# Mutating a minibinder against a glycine cleavage system repressor

Our target was the glycine cleavage system transcriptional repressor from Vibrionaceae.

Target sequence: MKHLVITVIGQDRPGLVEQLSEAIYQNHGNWLSSSLSKLAGQFAGILHVEVASQHIVVLRKALEQIDALQIQIVEEQHSTPPVSALHACCITGNDRPGIVKEVTTLLSQLNVNINKLKTEAHSAPNWGYPIFTAHFELELPTNLELETLQEELESLADDLNVDFDEDLIAS

Starting binder: SPERQRQLDEALERLFEKFAARGTGVSYSFKRDFRKELPAILRKYGAEEMAEDYLMYFMNRLIAAAQ

In silico complex, binder last:
Amino acid sequence: MKHLVITVIGQDRPGLVEQLSEAIYQNHGNWLSSSLSKLAGQFAGILHVEVASQHIVVLRKALEQIDALQIQIVEEQHSTPPVSALHACCITGNDRPGIVKEVTTLLSQLNVNINKLKTEAHSAPNWGYPIFTAHFELELPTNLELETLQEELESLADDLNVDFDEDLIAS
Amino acid sequence: SPERQRQLDEALERLFEKFAARGTGVSYSFKRDFRKELPAILRKYGAEEMAEDYLMYFMNRLIAAAQ
């Protein structure tokens, strides 16, 4: 069995995931995991698919024939390492230019790896404040305590609030 | 319900007055304590969906009050 990592991007419309799943199923692929989203009118993401070596060419061809999507396919050459413990973190503050850069710069300086990041900005419905929210999945170096990271992040500005999910456990 | 909303508003203003009266400025320990109490109030009145909105509204008011 071979593992494929597949990236997709295209204009969002109904039925894109169905087209992907049909192409994979009909061409002997097994859909293992994925992260797919709609953002700014685009549909995009990444998939992890398992397929026997003799079926790779036909599967690749079927995926590339999906006119609605731009597709890139990489064959994984070795197994993925075991899942490690991750820390969920939500950062909330007043939205402003550069806030993502400031936060990610500090994380990089502390050698914190970002496994996942989802950001949003919205106006508070009752008061109109422009609110920034960032949902992180973080891998901390062994010498960094969560409380220390929380203190460092919140010291970037008075209006930054950091909340860790204490129950996050990688499966 | 309008009654539940009124009770929530009263509980939140009481929380605001408690923290505004501290006179310590907005510090890590201040934010930690506020982060502990605000979600409990929101949960009690079923307003958890609005948690980020309430957080920023009251934090902005507390920051302004500390100056």
């Amino acid at each position: 069995m071979k593992h494929l990592v597949i990236t997709v991007i295209g204009q969002d419309r109904p039925g894109l995931v169905e087209q992907l799943s049909e192409a994979i199923y009909q061409n002997h692929g097994n859909w293992l995991s994925s992260s797919l989203s709609k953002l700014a009118g685009q549909f995009a993401g990444i998939l992890h698919v398992e397929v026997a070596s003799q079926h790779i060419v036909v599967l690749r061809k079927a995926l590339e024939q999906i006119d609605a999507l731009q597709i890139q396919i990489v064959e994984e050459q070795h197994s993925t390492p075991p899942v490690s413990a991750l820390h969920a973190c939500c950062i909330t503050g007043n939205d402003r230019p550069g806030i993502v850069k400031e936060v990610t710069t500090l994380l990089s300086q502390l050698n914190v790896n970002i496994n996942k990041l989802k950001t949003e900005a919205h106006s508070a419905p009752n008061w109109g404040y422009p609110i920034f929210t960032a949902h992180f999945e973080l891998e901390l170096p062994t010498n960094l305590e969560l409380e220390t990271l929380q203190e460092e992040l919140e010291s970037l500005a008075d209006d930054l609030n950091v909340d860790f999910d204490e129950d996050l456990i990688a499966s | 319900s309008p009654e539940r909303q009124r009770q929530l508003d009263e509980a939140l203003e009481r929380l605001f007055e408690k923290f505004a009266a501290r006179g310590t400025g907005v510090s890590y320990s201040f934010k930690r304590d506020f982060r502990k109490e605000l979600p409990a109030i929101l949960r009690k009145y079923g307003a958890e969906e609005m948690a980020e909105d309430y957080l920023m509204y009251f934090m902005n008011r507390l920051i302004a009050a500390a100056q």

Nothing here was measured: every structure and every effect on binding was predicted.

## 1. A51Y

Think of A51Y as a predicted upgrade to binding. Alanine, on binder helix 3, had no lasting target contact. Tyrosine reached far enough to hydrogen-bond with target D163, and binder R32 gained a salt bridge to target E147. This design became the running best.

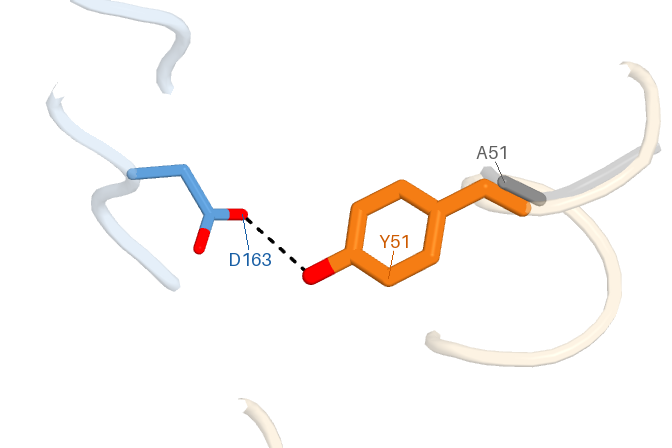
A51Y beside target D163, with the old side chain gray, the new one orange and target residues blue. In every panel, a dashed line is a polar contact in that particular model; the text goes by what most predictions agree on, which may be fewer bonds.

## 2. Y28F and R35Y

Predicted binding strength for the Y28F, R35Y variant was far lower than for the running best. On binder helix 2, F28 lacked the hydroxyl that had bonded to target Q150, while Y35 made hydrogen bonds but lost arginine's salt bridges to target E154 and D163. Either loss could have mattered.

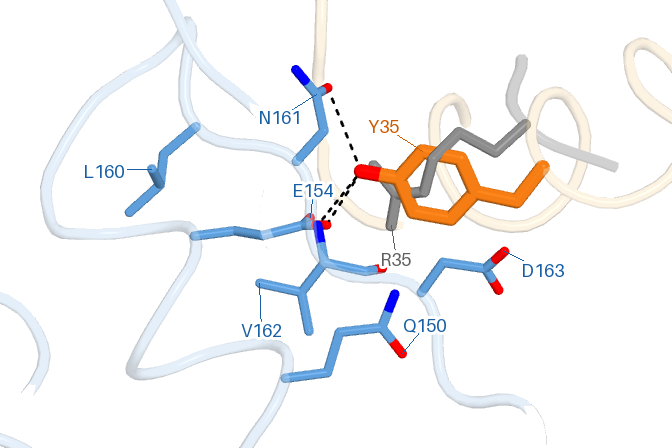
R35Y among target E154, N161, V162 and D163.

## 3. Y28H

For the binder carrying Y28H, modelled association was favored over the running best. Histidine traded tyrosine's hydrogen bond to target Q150 for bonds to E147 and E154, suggesting that a compact polar ring suited this acidic patch. We carried it forward with A51Y.

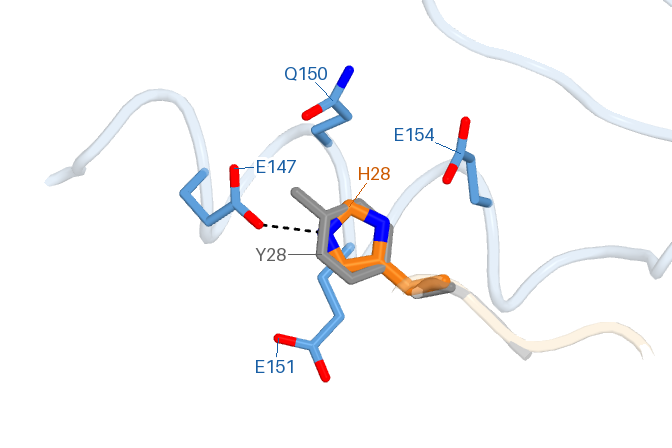
Y28H facing target E147, Q150, E151 and E154.

## 4. H28K and N60Q

For H28K with N60Q, the prediction was greatly weakened binding. Binder H28 had bonded to target glutamates, and N60, on helix 3, to target N94. The variant could not be placed reliably, leaving the cause open.

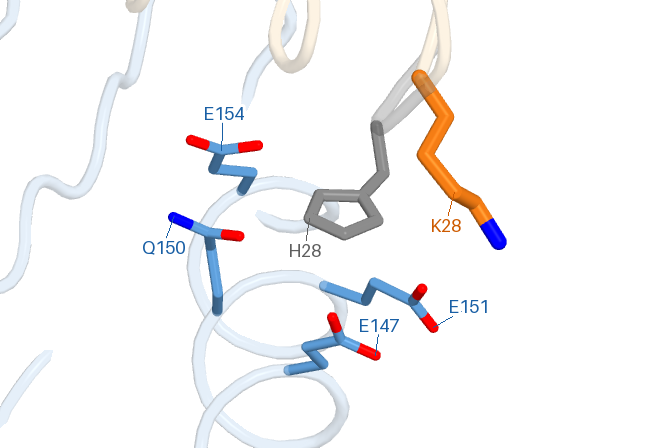
H28K near target E147, Q150, E151 and E154.

## 5. K31R and D53E

Think of K31R with D53E as a predicted downgrade, although both preserved charge. On helix 2, arginine kept lysine's bonds to the target backbone. On helix 3, the longer E53 exchanged a hydrogen bond to target H122 for bonds to N126 and Y129. New contacts did not guarantee improvement.

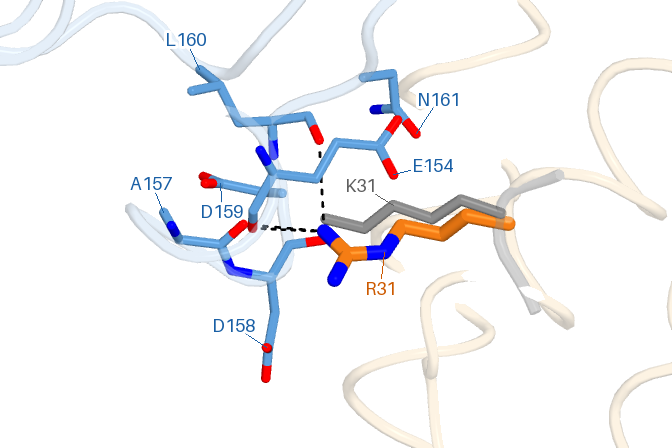
K31R beside target E154, A157, D158 and L160.

## 6. Y51N and I63K

Computed binding strength for Y51N with I63K fell far below the running best. Binder Y51 had bonded to target D163, and I63, late in helix 3, had rested against target D158 and D159. Lysine might look attractive near those acids, but no dependable arrangement emerged.

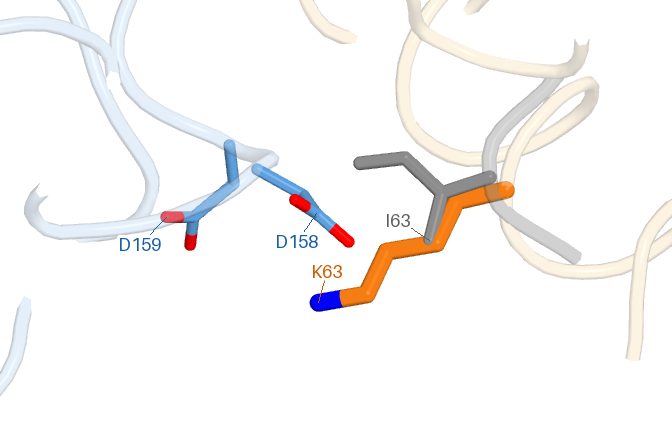
I63K near target D158 and D159.

## 7. E52P

For the binder carrying E52P, predicted association was about level with the running best. Glutamate, early in helix 3, had leaned on target T92 and T133; proline only grazed them. Perhaps the acid contributed little, and helices often tolerate proline near their start. The mutation was not kept.

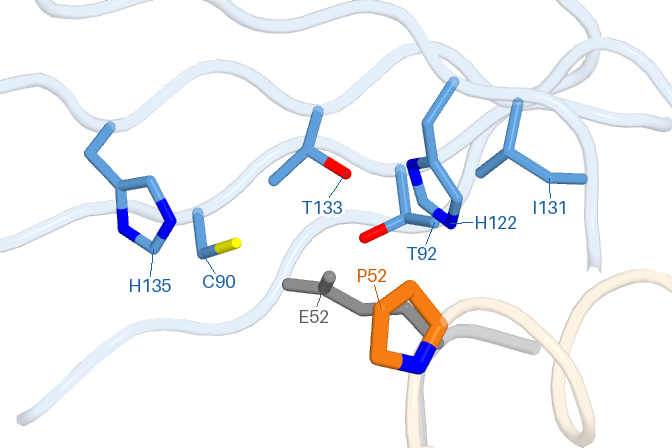
E52P opposite target T92, H122, I131 and T133.

## 8. Y51W and M56K

The computed call on Y51W with M56K was much weaker binding, with no trustworthy placement. Tryptophan lacked tyrosine's hydroxyl for target D163. Lysine brought charge where M56, on helix 3, had nestled against target T92, G93 and I131. Their effects could not be separated.

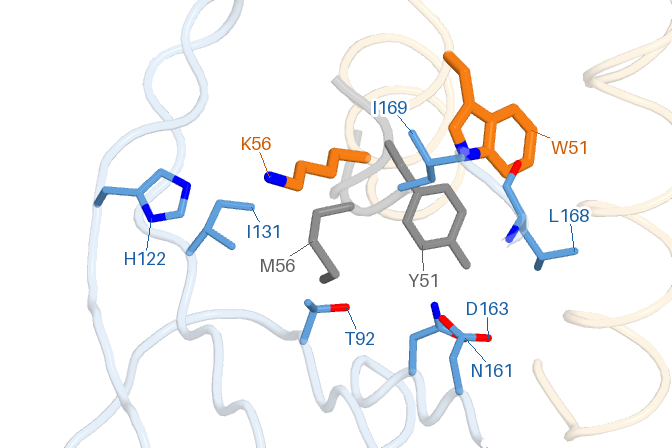
M56K and Y51W with target T92, I131, D163 and L168.

## 9. R35H

Think of R35H as a large downgrade to predicted binding. Histidine bonded to target N161 and D163, but gave up arginine's salt bridge to E154 and its bond to the V162 backbone. Reach and positive charge probably both mattered here.

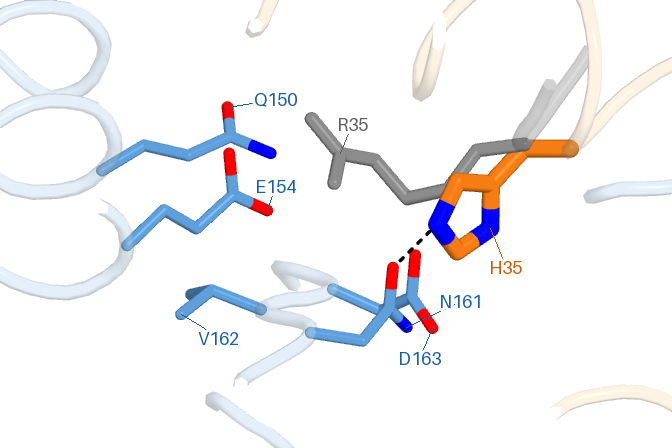
R35H among target E154, N161, V162 and D163.

## 10. M56E

Expected binding strength for M56E was far lower than for the running best, and the binder's placement became uncertain. Methionine's snug site against target G93 and I131 was plausibly a costly place to strip water from a charged group.

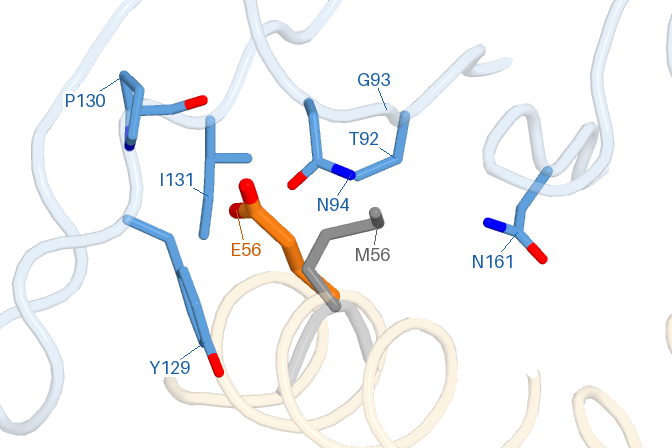
M56E laid onto the earlier design's pose, near target T92, G93, N94 and I131.

## 11. H28R and R35I

For the binder carrying H28R and R35I, modelled association was strongly disfavored. Binder R28 formed a salt bridge to target E154, but I35 lost its own and merely touched target N161. Binder K31 also lost some backbone bonds. Relocating the arginine apparently did not compensate.

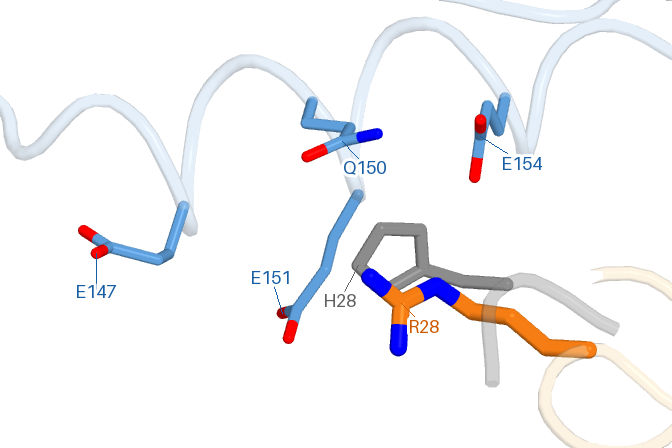
H28R facing target E147, Q150, E151 and E154.

## 12. L55V

For L55V, the prediction was weakened binding. Leucine, on helix 3, had spanned target T92 and N161, whereas valine reached only N161. Shorter reach, or valine's poorer fit in helices, could explain this.

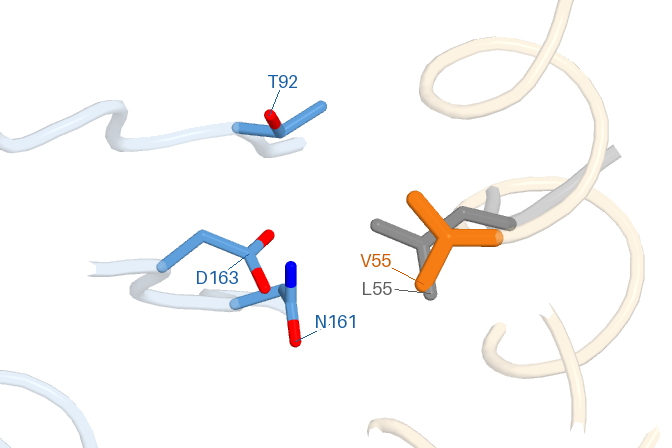
L55V beside target T92, N161 and D163.

## 13. Y51N

Think of Y51N alone as a predicted downgrade. Asparagine could form hydrogen bonds, but seemed too short to keep tyrosine's contact with target D163. The drop was milder than in design 6, suggesting that I63K had added harm there.

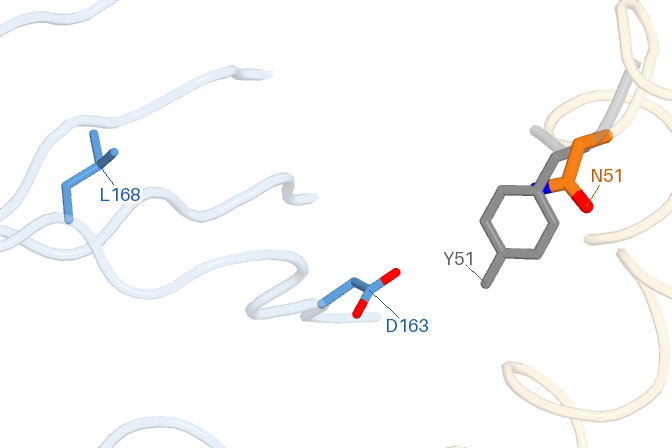
Y51N near target D163 and L168.

## 14. M56Y

Predicted binding strength for M56Y was far below the running best, with no reliable bound arrangement. An uncharged ring had now fared badly alongside both charges, so the site by target G93 and I131 probably preferred something slim, flexible and nonpolar.

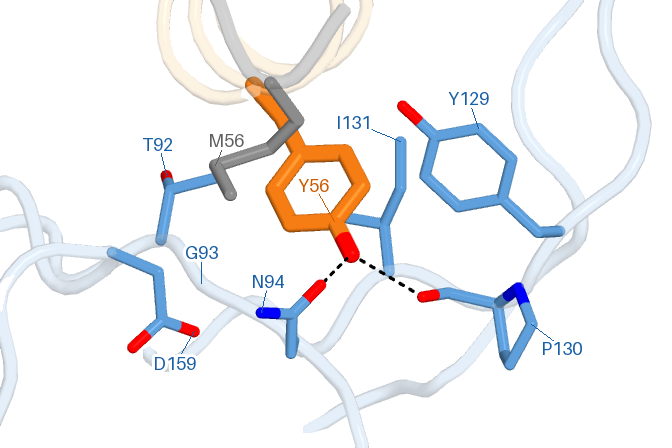
M56Y near target T92, G93, N94 and I131.

## 15. Y54G and N60V

For the binder carrying Y54G and N60V, computed association was heavily disfavored. These helix 3 mutations removed the ring lying against target W127 and the amide bonded to target N94. Glycine may also have loosened the helix, but no credible complex emerged to show the cause.

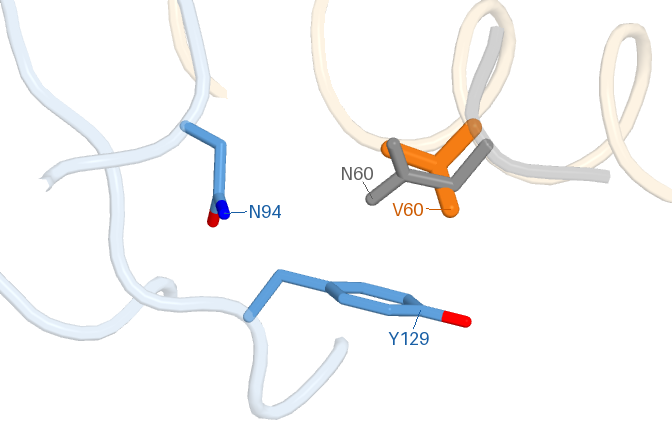
N60V beside target N94 and Y129.

## 16. E52K and F58L

The computed call on E52K with F58L was improved binding, and both helix 3 mutations joined the running best. Lysine touched target T92 and T133 as glutamate had, and neither residue at binder position 58 held a target contact. The contacts therefore did not explain the gain; a better charge match to this acidic target or altered packing within the binder might have.

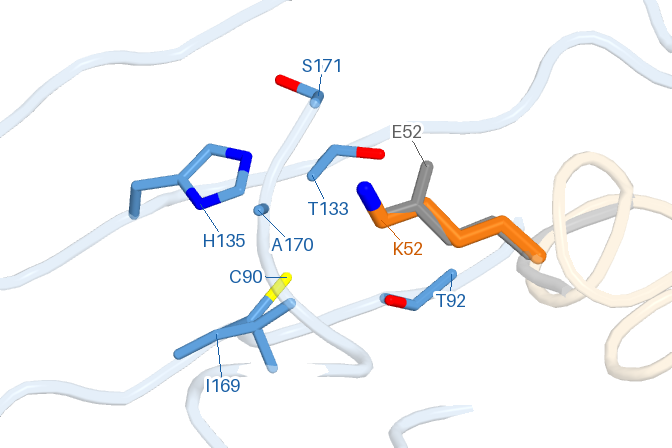
E52K opposite target T92, T133 and I169.

## 17. V26A

Think of V26A as a predicted downgrade from that new running best. Valine, in a binder loop, had rested against target D158, which alanine scarcely brushed. Binder H28 and R32 also lost polar contacts, so valine may have helped position helix 2.

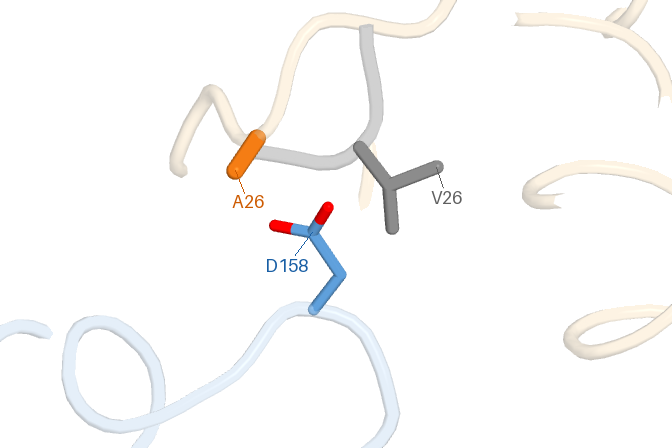
V26A beside target D158.

## 18. I63L

Modelled binding strength for I63L was lower than for the running best. Leucine still met target D158 and D159, so its own contacts offered no explanation. Binder V26 lost contact with target D158, perhaps reflecting a shift caused by the different branching.

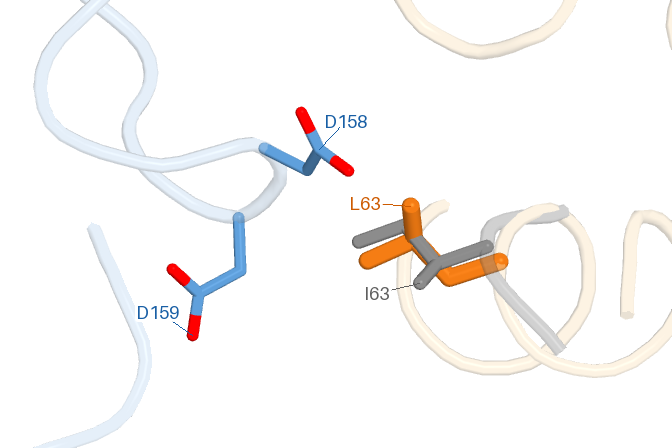
I63L against target D158 and D159.

## 19. R32H and Y57I

For the binder carrying R32H and Y57I, predicted association was disfavored relative to the running best. On helix 2, histidine lost arginine's salt bridge to target E147. On helix 3, isoleucine kept tyrosine's contact with target W127 but lost Y129. Either could have been responsible.

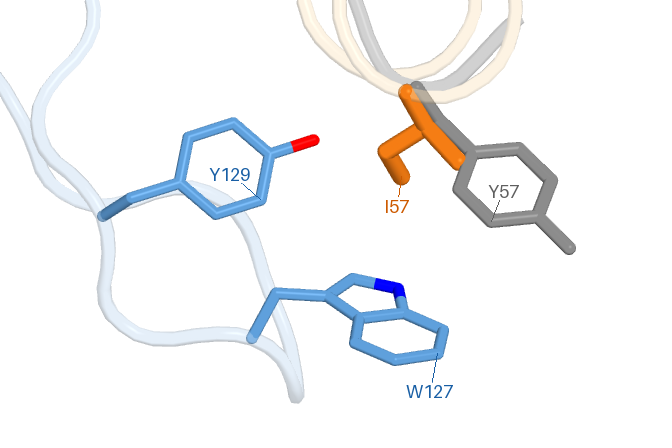
Y57I beside target W127 and Y129.

## What the predictions favored

The overall best was design 16, carrying A51Y, Y28H, E52K and F58L. It had a confidently modelled interface and far better predicted binding than the start.

Final binder: SPERQRQLDEALERLFEKFAARGTGVSHSFKRDFRKELPAILRKYGAEEMYKDYLMYLMNRLIAAAQ

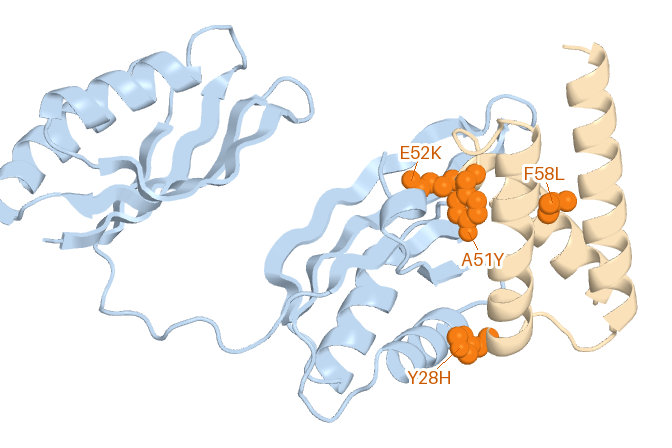
The final complex, with the target pale blue, the binder pale orange and the mutated side chains as orange spheres.

So what did this target want? Along binder helix 2, the predictions favored hydrogen-bond donors and positive charges facing an acidic surface: H28 for target E147 and E154, K31 for the target backbone, and a long, charged R35 for target E154 and the V162 backbone. Binder R32 paired with target E147, though neither it nor K31 was varied alone.

Along helix 3, they favored fit: tyrosine at 51 to reach target D163, leucine at 55, methionine at 56 and isoleucine at 63, supported by valine at loop position 26. Binder D53, Y54, Y57 and N60 supplied polar and aromatic contacts, but were changed only in pairs, just as K52 and L58 earned their place only together.

Above all, the predictions argued against a charge or a bulky ring at binder position 56, and against replacing R35. Shortening the side chains at 26, 51 or 55 also carried a predicted cost, as did a swap as conservative as I63L.